Scientist: The target is a Eubacterium protein containing a replication initiator A N-terminal domain: MLFDYFYGVEAEQYNFIRLPKLLMTQKEYCDISLESKLLYGLLLDRMSSSGKNKWVDEEERVYVIFPLTEIQKMMGVSKKKAMADLSELEEHGLIVRKHRGYRLPDVIYLMNLVA

Our 94-residue starting minibinder is: GRRRRERRRERAVRRFFRRSMVEALEQLRELVREVDPSQRDDLYELAELNFKVFLNRVLQHLVARGLLSAEAADRIRADMQREFAEYVEEIRRE

The two are predicted to dock like this:
Amino acid sequence: MLFDYFYGVEAEQYNFIRLPKLLMTQKEYCDISLESKLLYGLLLDRMSSSGKNKWVDEEERVYVIFPLTEIQKMMGVSKKKAMADLSELEEHGLIVRKHRGYRLPDVIYLMNLVA
Amino acid sequence: GRRRRERRRERAVRRFFRRSMVEALEQLRELVREVDPSQRDDLYELAELNFKVFLNRVLQHLVARGLLSAEAADRIRADMQREFAEYVEEIRRE
Repeated sequence: MLFDYFYGVEAEQYNFIRLPKLLMTQKEYCDISLESKLLYGLLLDRMSSSGKNKWVDEEERVYVIFPLTEIQKMMGVSKKKAMADLSELEEHGLIVRKHRGYRLPDVIYLMNLVA
Repeated sequence: GRRRRERRRERAVRRFFRRSMVEALEQLRELVREVDPSQRDDLYELAELNFKVFLNRVLQHLVARGLLSAEAADRIRADMQREFAEYVEEIRRE
């Protein structure tokens, strides 16, 4: 069965994004928009793939590279909205962004959630 | 032919998303019990957004790999979003 086999292989590659309970339940995060909370979850999912092999800086900090256009496509939002969501996360201290020279996507460091 | 194979592939992709809906709805039910009641409406909206993001991630990869046409992906996205919203509404009324 071609599609059943295809489905099984694809299921292993695609995980439903689980949102952190702390982000959903803690009072200090209640002011963060729903879209920004989802973006943080997407960044966490990408970071778990990154930390194994590739995206570690010279100080051994794990980072992600997530082009704005990919965020737009995955979340189904405008460029302005994706930028606003990233800014909201940064304003709340949940991410730190670092520019990397010409035409390279920003490096994004995720900060641990505080219990 | 080609149209028949494409329809068969579409059905398999839809079946995959429907199974994923079960997992998403289980997560929603658990969170509904744990969040403050004043946050429940936001939670239902977030569940729909989270499923939409999952749809986009999977469909983007299938289209990029030539396994699904962009037109088919658009139809599947719309249908699965509608189906998920109906289930979320059922949970809201519970």

Where is the site?

Colleague: It spans the target's Phe3 to Cys30, including the Asn15–Leu19 loop, plus Leu34 to Asp45 and Lys73 to Gly76. Every structure and binding effect here is a computational call, not a measurement. Each round makes swaps in the reference, the best binder so far.

Scientist: Say we engineer Q27W into helix 1. The start has no reliable pose, so Gln27's contacts are unknown. Gain, loss, or no real change?

Colleague: A predicted gain, and our new reference. Trp27 rests against the target's Phe16, Arg18 and Leu19, its broad ring probably anchoring the binder.

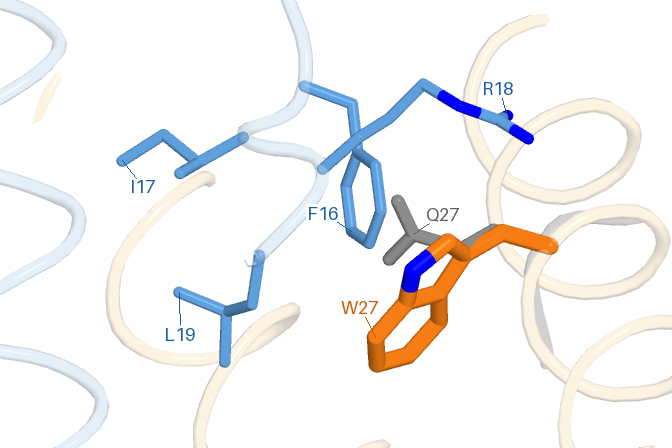
Q27W by target Phe16, Arg18 and Leu19, with the old side chain gray, the new orange and the target blue. Each close-up shows one of several predicted models, with close polar atoms joined by dashes; the text counts only contacts that most of the models share.

Scientist: Does binding survive V53F, F54R and L62F in helix 2? Val53 touches target Leu38 and Leu42, Phe54 lies along Tyr14–Phe16, and Leu62 has no regular partner.

Colleague: No, predicted binding weakens sharply, leaving no dependable pose. Crowding at 53 or charge at 54 could be responsible.

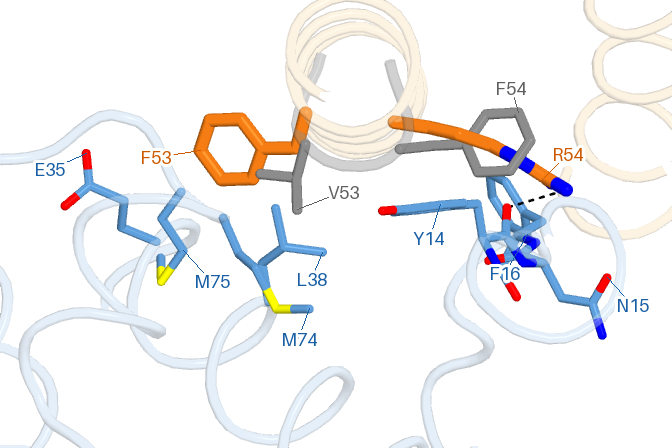
V53F and F54R near target Tyr14, Phe16 and Leu38.

Scientist: Would A12E with V53A be an upgrade? Ala12, in helix 1, grazes target Phe3, and Val53 meets those leucines.

Colleague: Yes, a predicted upgrade, and both stay. Glu12 touches target Met1 and hydrogen-bonds to Leu2's backbone, while Ala53 keeps Leu38. The binder's Glu30 gains a salt bridge to target Lys21, suggesting it resettles, though neither swap can be credited alone.

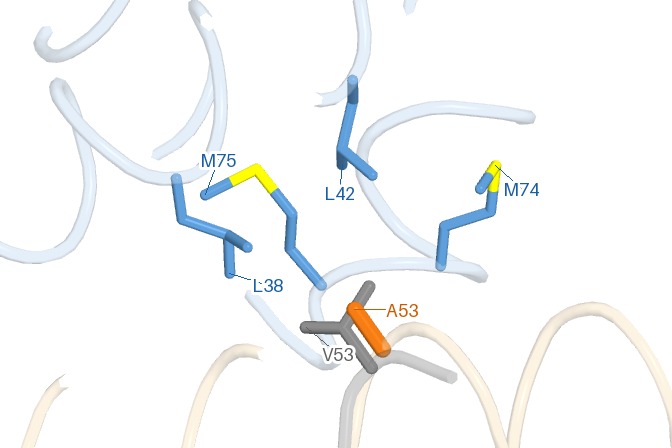
V53A beside target Leu38 and Leu42.

Scientist: Should N50K be avoided? Asn50, in helix 2, hydrogen-bonds to target Ile17's backbone and touches Leu19 and Leu38.

Colleague: Yes, predicted binding plummets and the pose becomes uncertain. A long, charged lysine probably fits badly between those leucines.

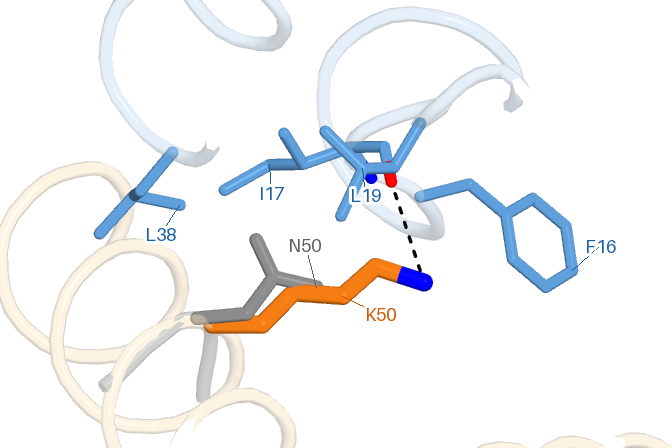
N50K among target Ile17, Leu19 and Leu38.

Scientist: Say we make E23L and L43M. Glu23, in helix 1, meets target Phe16, and Leu43, in helix 2, meets Met24. Gain, loss, or neither?

Colleague: A large predicted loss, with no trustworthy pose. Both newcomers are hydrophobic like their partners, so the contacts don't explain it.

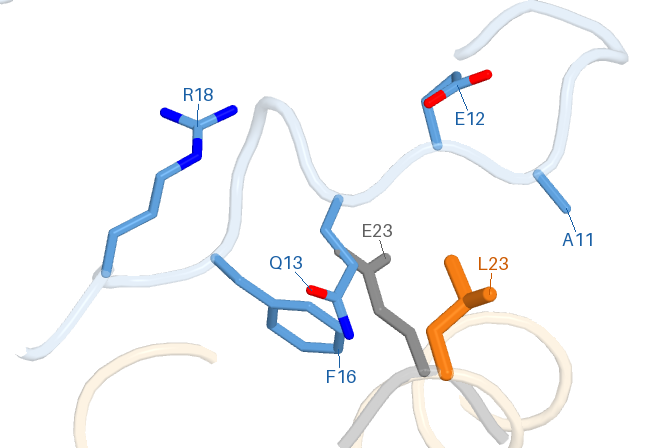
E23L near target Phe16 and Arg18.

Scientist: Does binding survive E23I, W27L and L31E in helix 1? Glu23 touches target Phe16 and Leu31 touches Lys21. Trp27 covers Phe16, Arg18 and Leu19, hydrogen-bonding to Leu19's backbone.

Colleague: No, it is predicted to weaken greatly, with placement unresolved. Leucine lacks tryptophan's ring and side-chain hydrogen-bond donor, a plausible but unisolated cause.

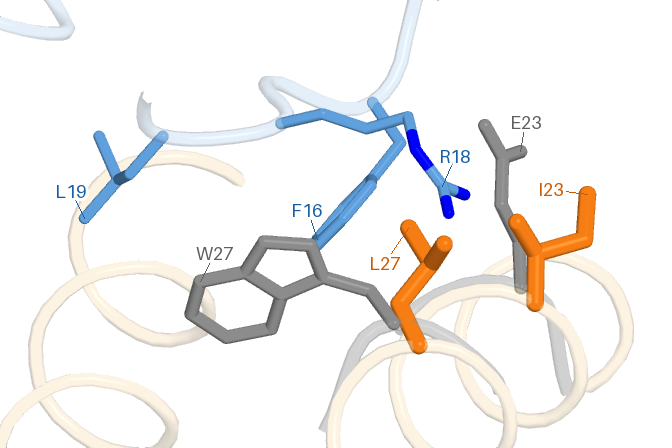
W27L and E23I laid onto the earlier pose, by target Phe16, Arg18 and Leu19.

Scientist: Suppose helix 2 gets L46R, where Leu46 nestles against target Leu19, Met24 and Leu34. An upgrade?

Colleague: No, a steep predicted downgrade, without a convincing pose. Burying a charge in that oily patch is probably costly.

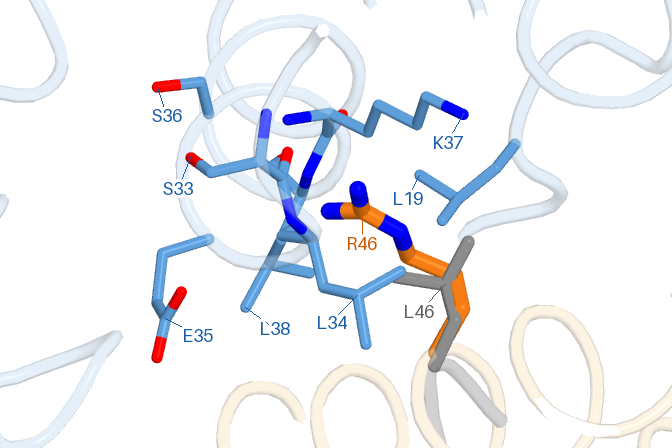
L46R laid onto the earlier pose, near target Leu19, Leu34 and Leu38.

Scientist: Should we avoid N50I, R57W and R65I in helix 2? Asn50 bonds to target Ile17's backbone. Arg57 bonds to the backbone of Glu12, Gln13 and Asn15 and pairs with Asp45, while Arg65 pairs with Glu10.

Colleague: Yes, modelled binding drops heavily and no firm pose emerges. Hydrophobic replacements likely cannot sustain that polar network, though the blame can't be divided.

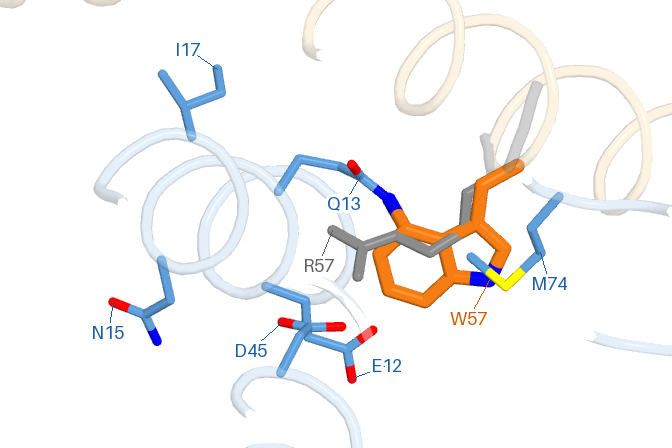
R57W near target Gln13, Asn15 and Asp45.

Scientist: Say we put E45M into helix 2, where Glu45 leans on target Leu34. Which way does binding go?

Colleague: A predicted loss. Met45 still touches Leu34, but the binder's Glu30 and Arg57 lose salt bridges to target Lys21 and Asp45, perhaps through a shift in seating.

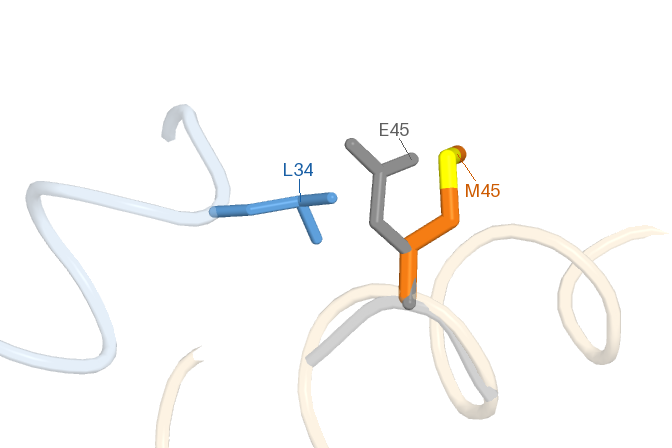
E45M beside target Leu34.

Scientist: Does binding survive R9N, E12A and E23P in helix 1? Arg9 brushes target Leu2, Glu12 holds Met1 and Leu2, and Glu23 meets Phe16.

Colleague: No, it weakens in the prediction. Asn9 touches Leu2 and Ala12 touches Phe3, but Pro23 has no lasting partner. Losing Glu12's hydrogen bond may contribute.

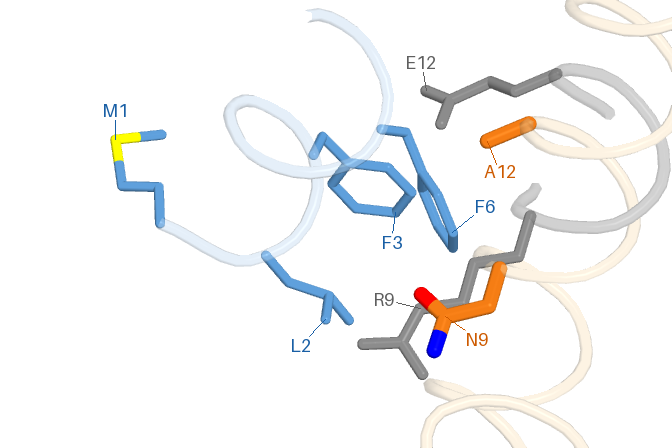
E12A and R9N near target Met1, Leu2 and Phe3.

Scientist: Would Q39R, N50T and L67Y be an upgrade? Gln39, in helix 2, skims target Met24 and Cys30, and Asn50 bonds to Ile17's backbone. Leu67, in a loop, has no consistent contact.

Colleague: Yes, a predicted upgrade, and all carry forward. Arg39 skims Met24–Lys27 and Cys30, and compact Thr50 sits against Ile17 and Leu38. Tyr67 meets Phe3 and hydrogen-bonds to Leu2's backbone, possibly adding an anchor, though the credit is shared.

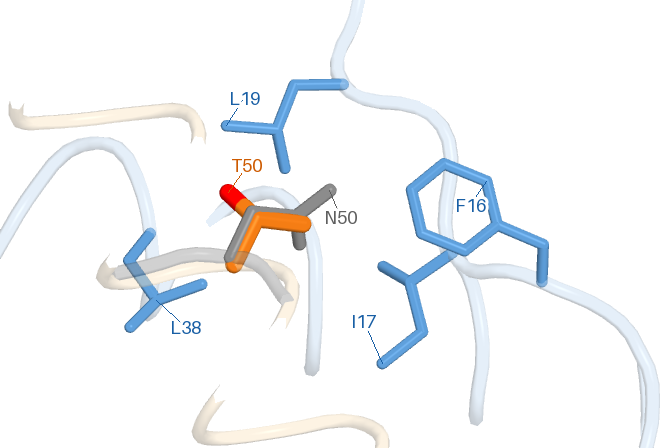
N50T among target Ile17, Leu19 and Leu38.

Scientist: Should W27K, R39K and R57W be avoided? Trp27 covers target Arg18 and Leu19, Arg39 skims the Met24 region, and Arg57 links Gln13, Asn15 and Asp45.

Colleague: Yes, expected binding falls steeply and the pose is doubtful. Lysine beside Arg18 may be repelled, and tryptophan cannot form a salt bridge with Asp45.

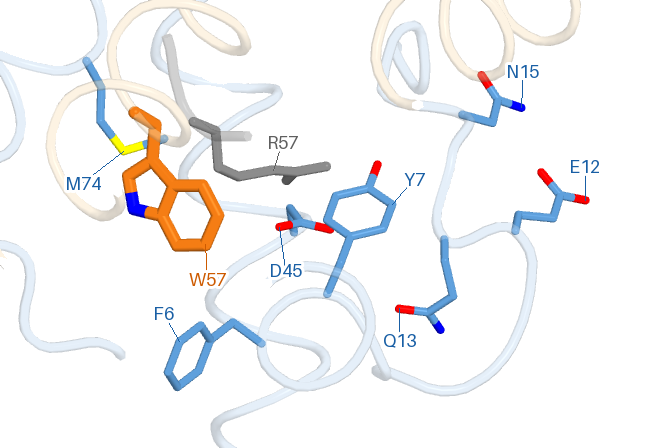
R57W near target Gln13, Asp45 and Met74.

Scientist: Say we make R39L alone, at that light contact with target Met24–Lys27 and Cys30. Gain, loss, or neither?

Colleague: A large predicted loss, with no reliable placement. Such faint contacts don't explain it, but since glutamine and arginine are both tolerated, this spot may prefer polarity.

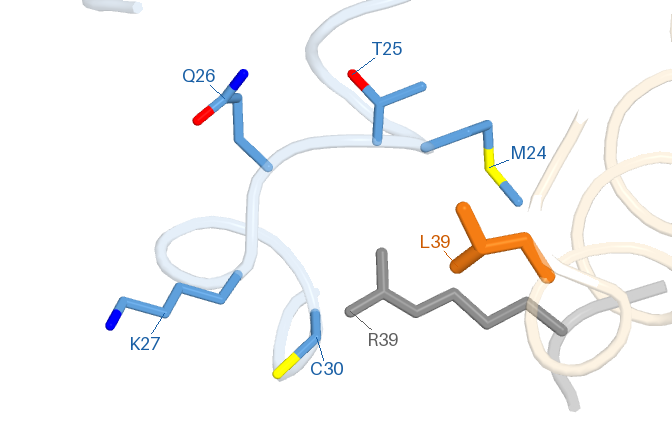
R39L laid onto the earlier pose, near target Met24, Lys27 and Cys30.

Scientist: Does binding survive A24M and Q60D? Ala24, in helix 1, touches target Phe16, and Gln60, in helix 2, touches Lys73.

Colleague: No, modelled binding weakens. Both partners remain, so the cause is unclear, though methionine may crowd Phe16.

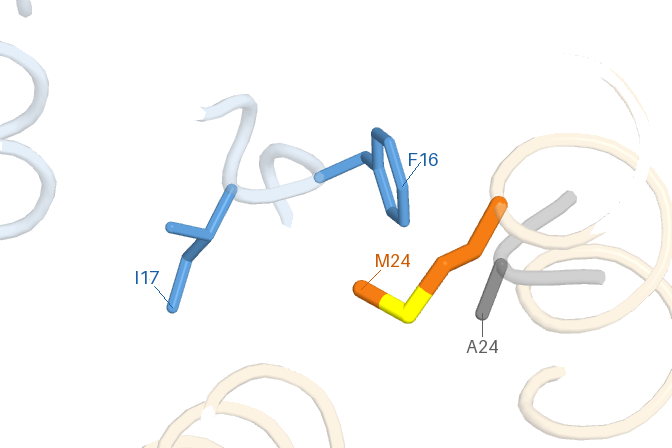
A24M beside target Phe16 and Ile17.

Scientist: Would E12D with H61T be an upgrade? Glu12 touches target Leu2. His61, in helix 2, touches Glu10 and hydrogen-bonds to Tyr14.

Colleague: No, the prediction is a wash, so the reference stands. Shorter Asp12 loses regular contact, while Thr61 bonds to Gln13 instead, perhaps compensating.

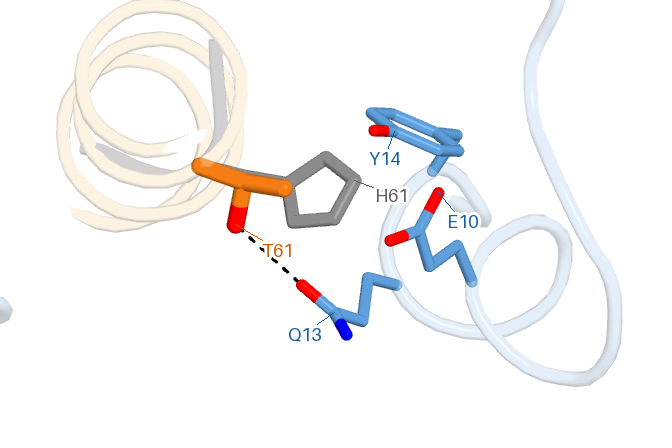
H61T near target Glu10, Gln13 and Tyr14.

Scientist: Should we avoid F54H, Q60N and H61D? Phe54 lies along target Tyr14–Ile17, Gln60 meets Lys73, and His61 bonds to Tyr14.

Colleague: No, they boost predicted binding and join the reference. His54 keeps Phe16, Asn60 grazes Lys73, and Asp61 bonds to Tyr14. The binder's Trp27 regains its bond to target Leu19's backbone, and Glu30 pairs with Arg18. Better seating of helix 1 may explain the combined gain.

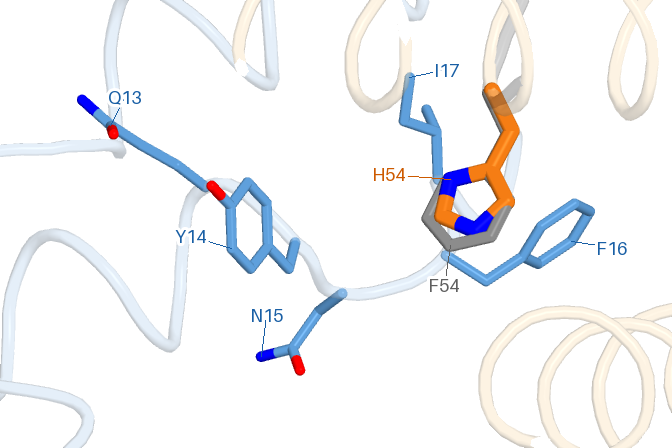
F54H beside target Tyr14, Asn15 and Phe16.

Scientist: Say we engineer in L43A, where Leu43 rests on target Met24. Gain, loss, or no real change?

Colleague: A predicted gain, and we keep it. Ala43 only brushes Met24, which the binder's Leu31 now reaches. Less bulk may let the helices settle around that methionine.

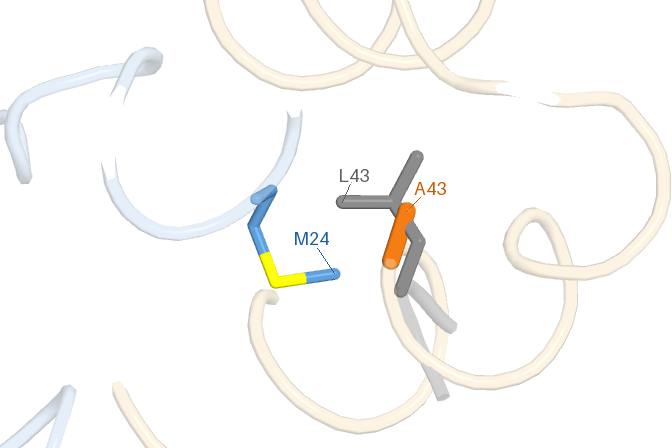
L43A beside target Met24.

Scientist: Does binding survive E23P alone? Glu23 now only grazes target Phe16 and Arg18.

Colleague: Yes, predicted binding is about the same, and the reference stays. Pro23 grazes the same residues, suggesting glutamate contributes little here.

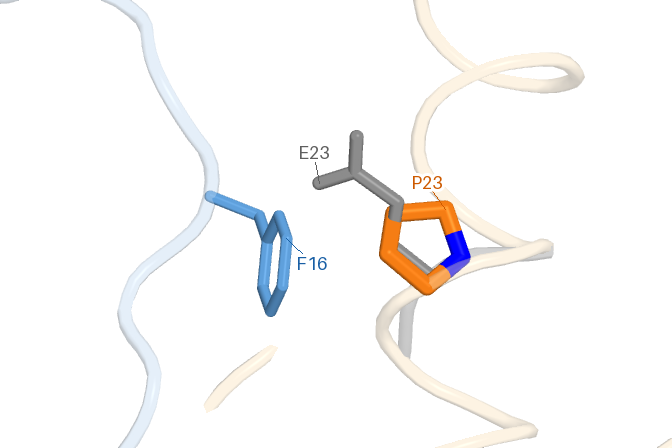
E23P near target Phe16.

Scientist: Which design is best overall?

Colleague: The reference made by L43A, also carrying A12E, Q27W, Q39R, N50T, V53A, F54H, Q60N, H61D and L67Y. Its interface is confidently modelled, and its predicted binding is far better than the start's: GRRRRERRREREVRRFFRRSMVEALEWLRELVREVDPSRRDDAYELAELTFKAHLNRVLNDLVARGYLSAEAADRIRADMQREFAEYVEEIRRE

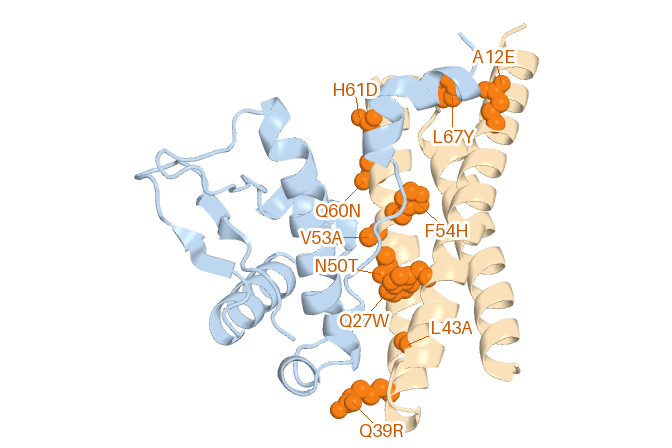
The final complex, with the target pale blue, the binder pale orange and side chains changed from the start as orange spheres.

Scientist: So what does this target want?

Colleague: The predictions favor a hydrophobic center with polar links around it. The binder's Trp27 supplies a broad ring against target Arg18 and a bond to Leu19's backbone, while Leu46 fills the patch formed by Leu19, Met24 and Leu34. Small side chains suit binder position 43 by Met24, and apparently 50 and 53 by Leu38. Rings at 54 and 67 meet target Phe16 and Phe3.

Around these, the binder's Glu30 and Glu34 pair with target Lys21, Arg57 with Asp45, and Arg65 with Glu10, while Asp61 hydrogen-bonds to Tyr14. The predictions argue against positive charge at binder positions 46 and 50, leucine at 39 and methionine at 45. Replacing Trp27 or Arg57 also looks risky, though those swaps always come with others.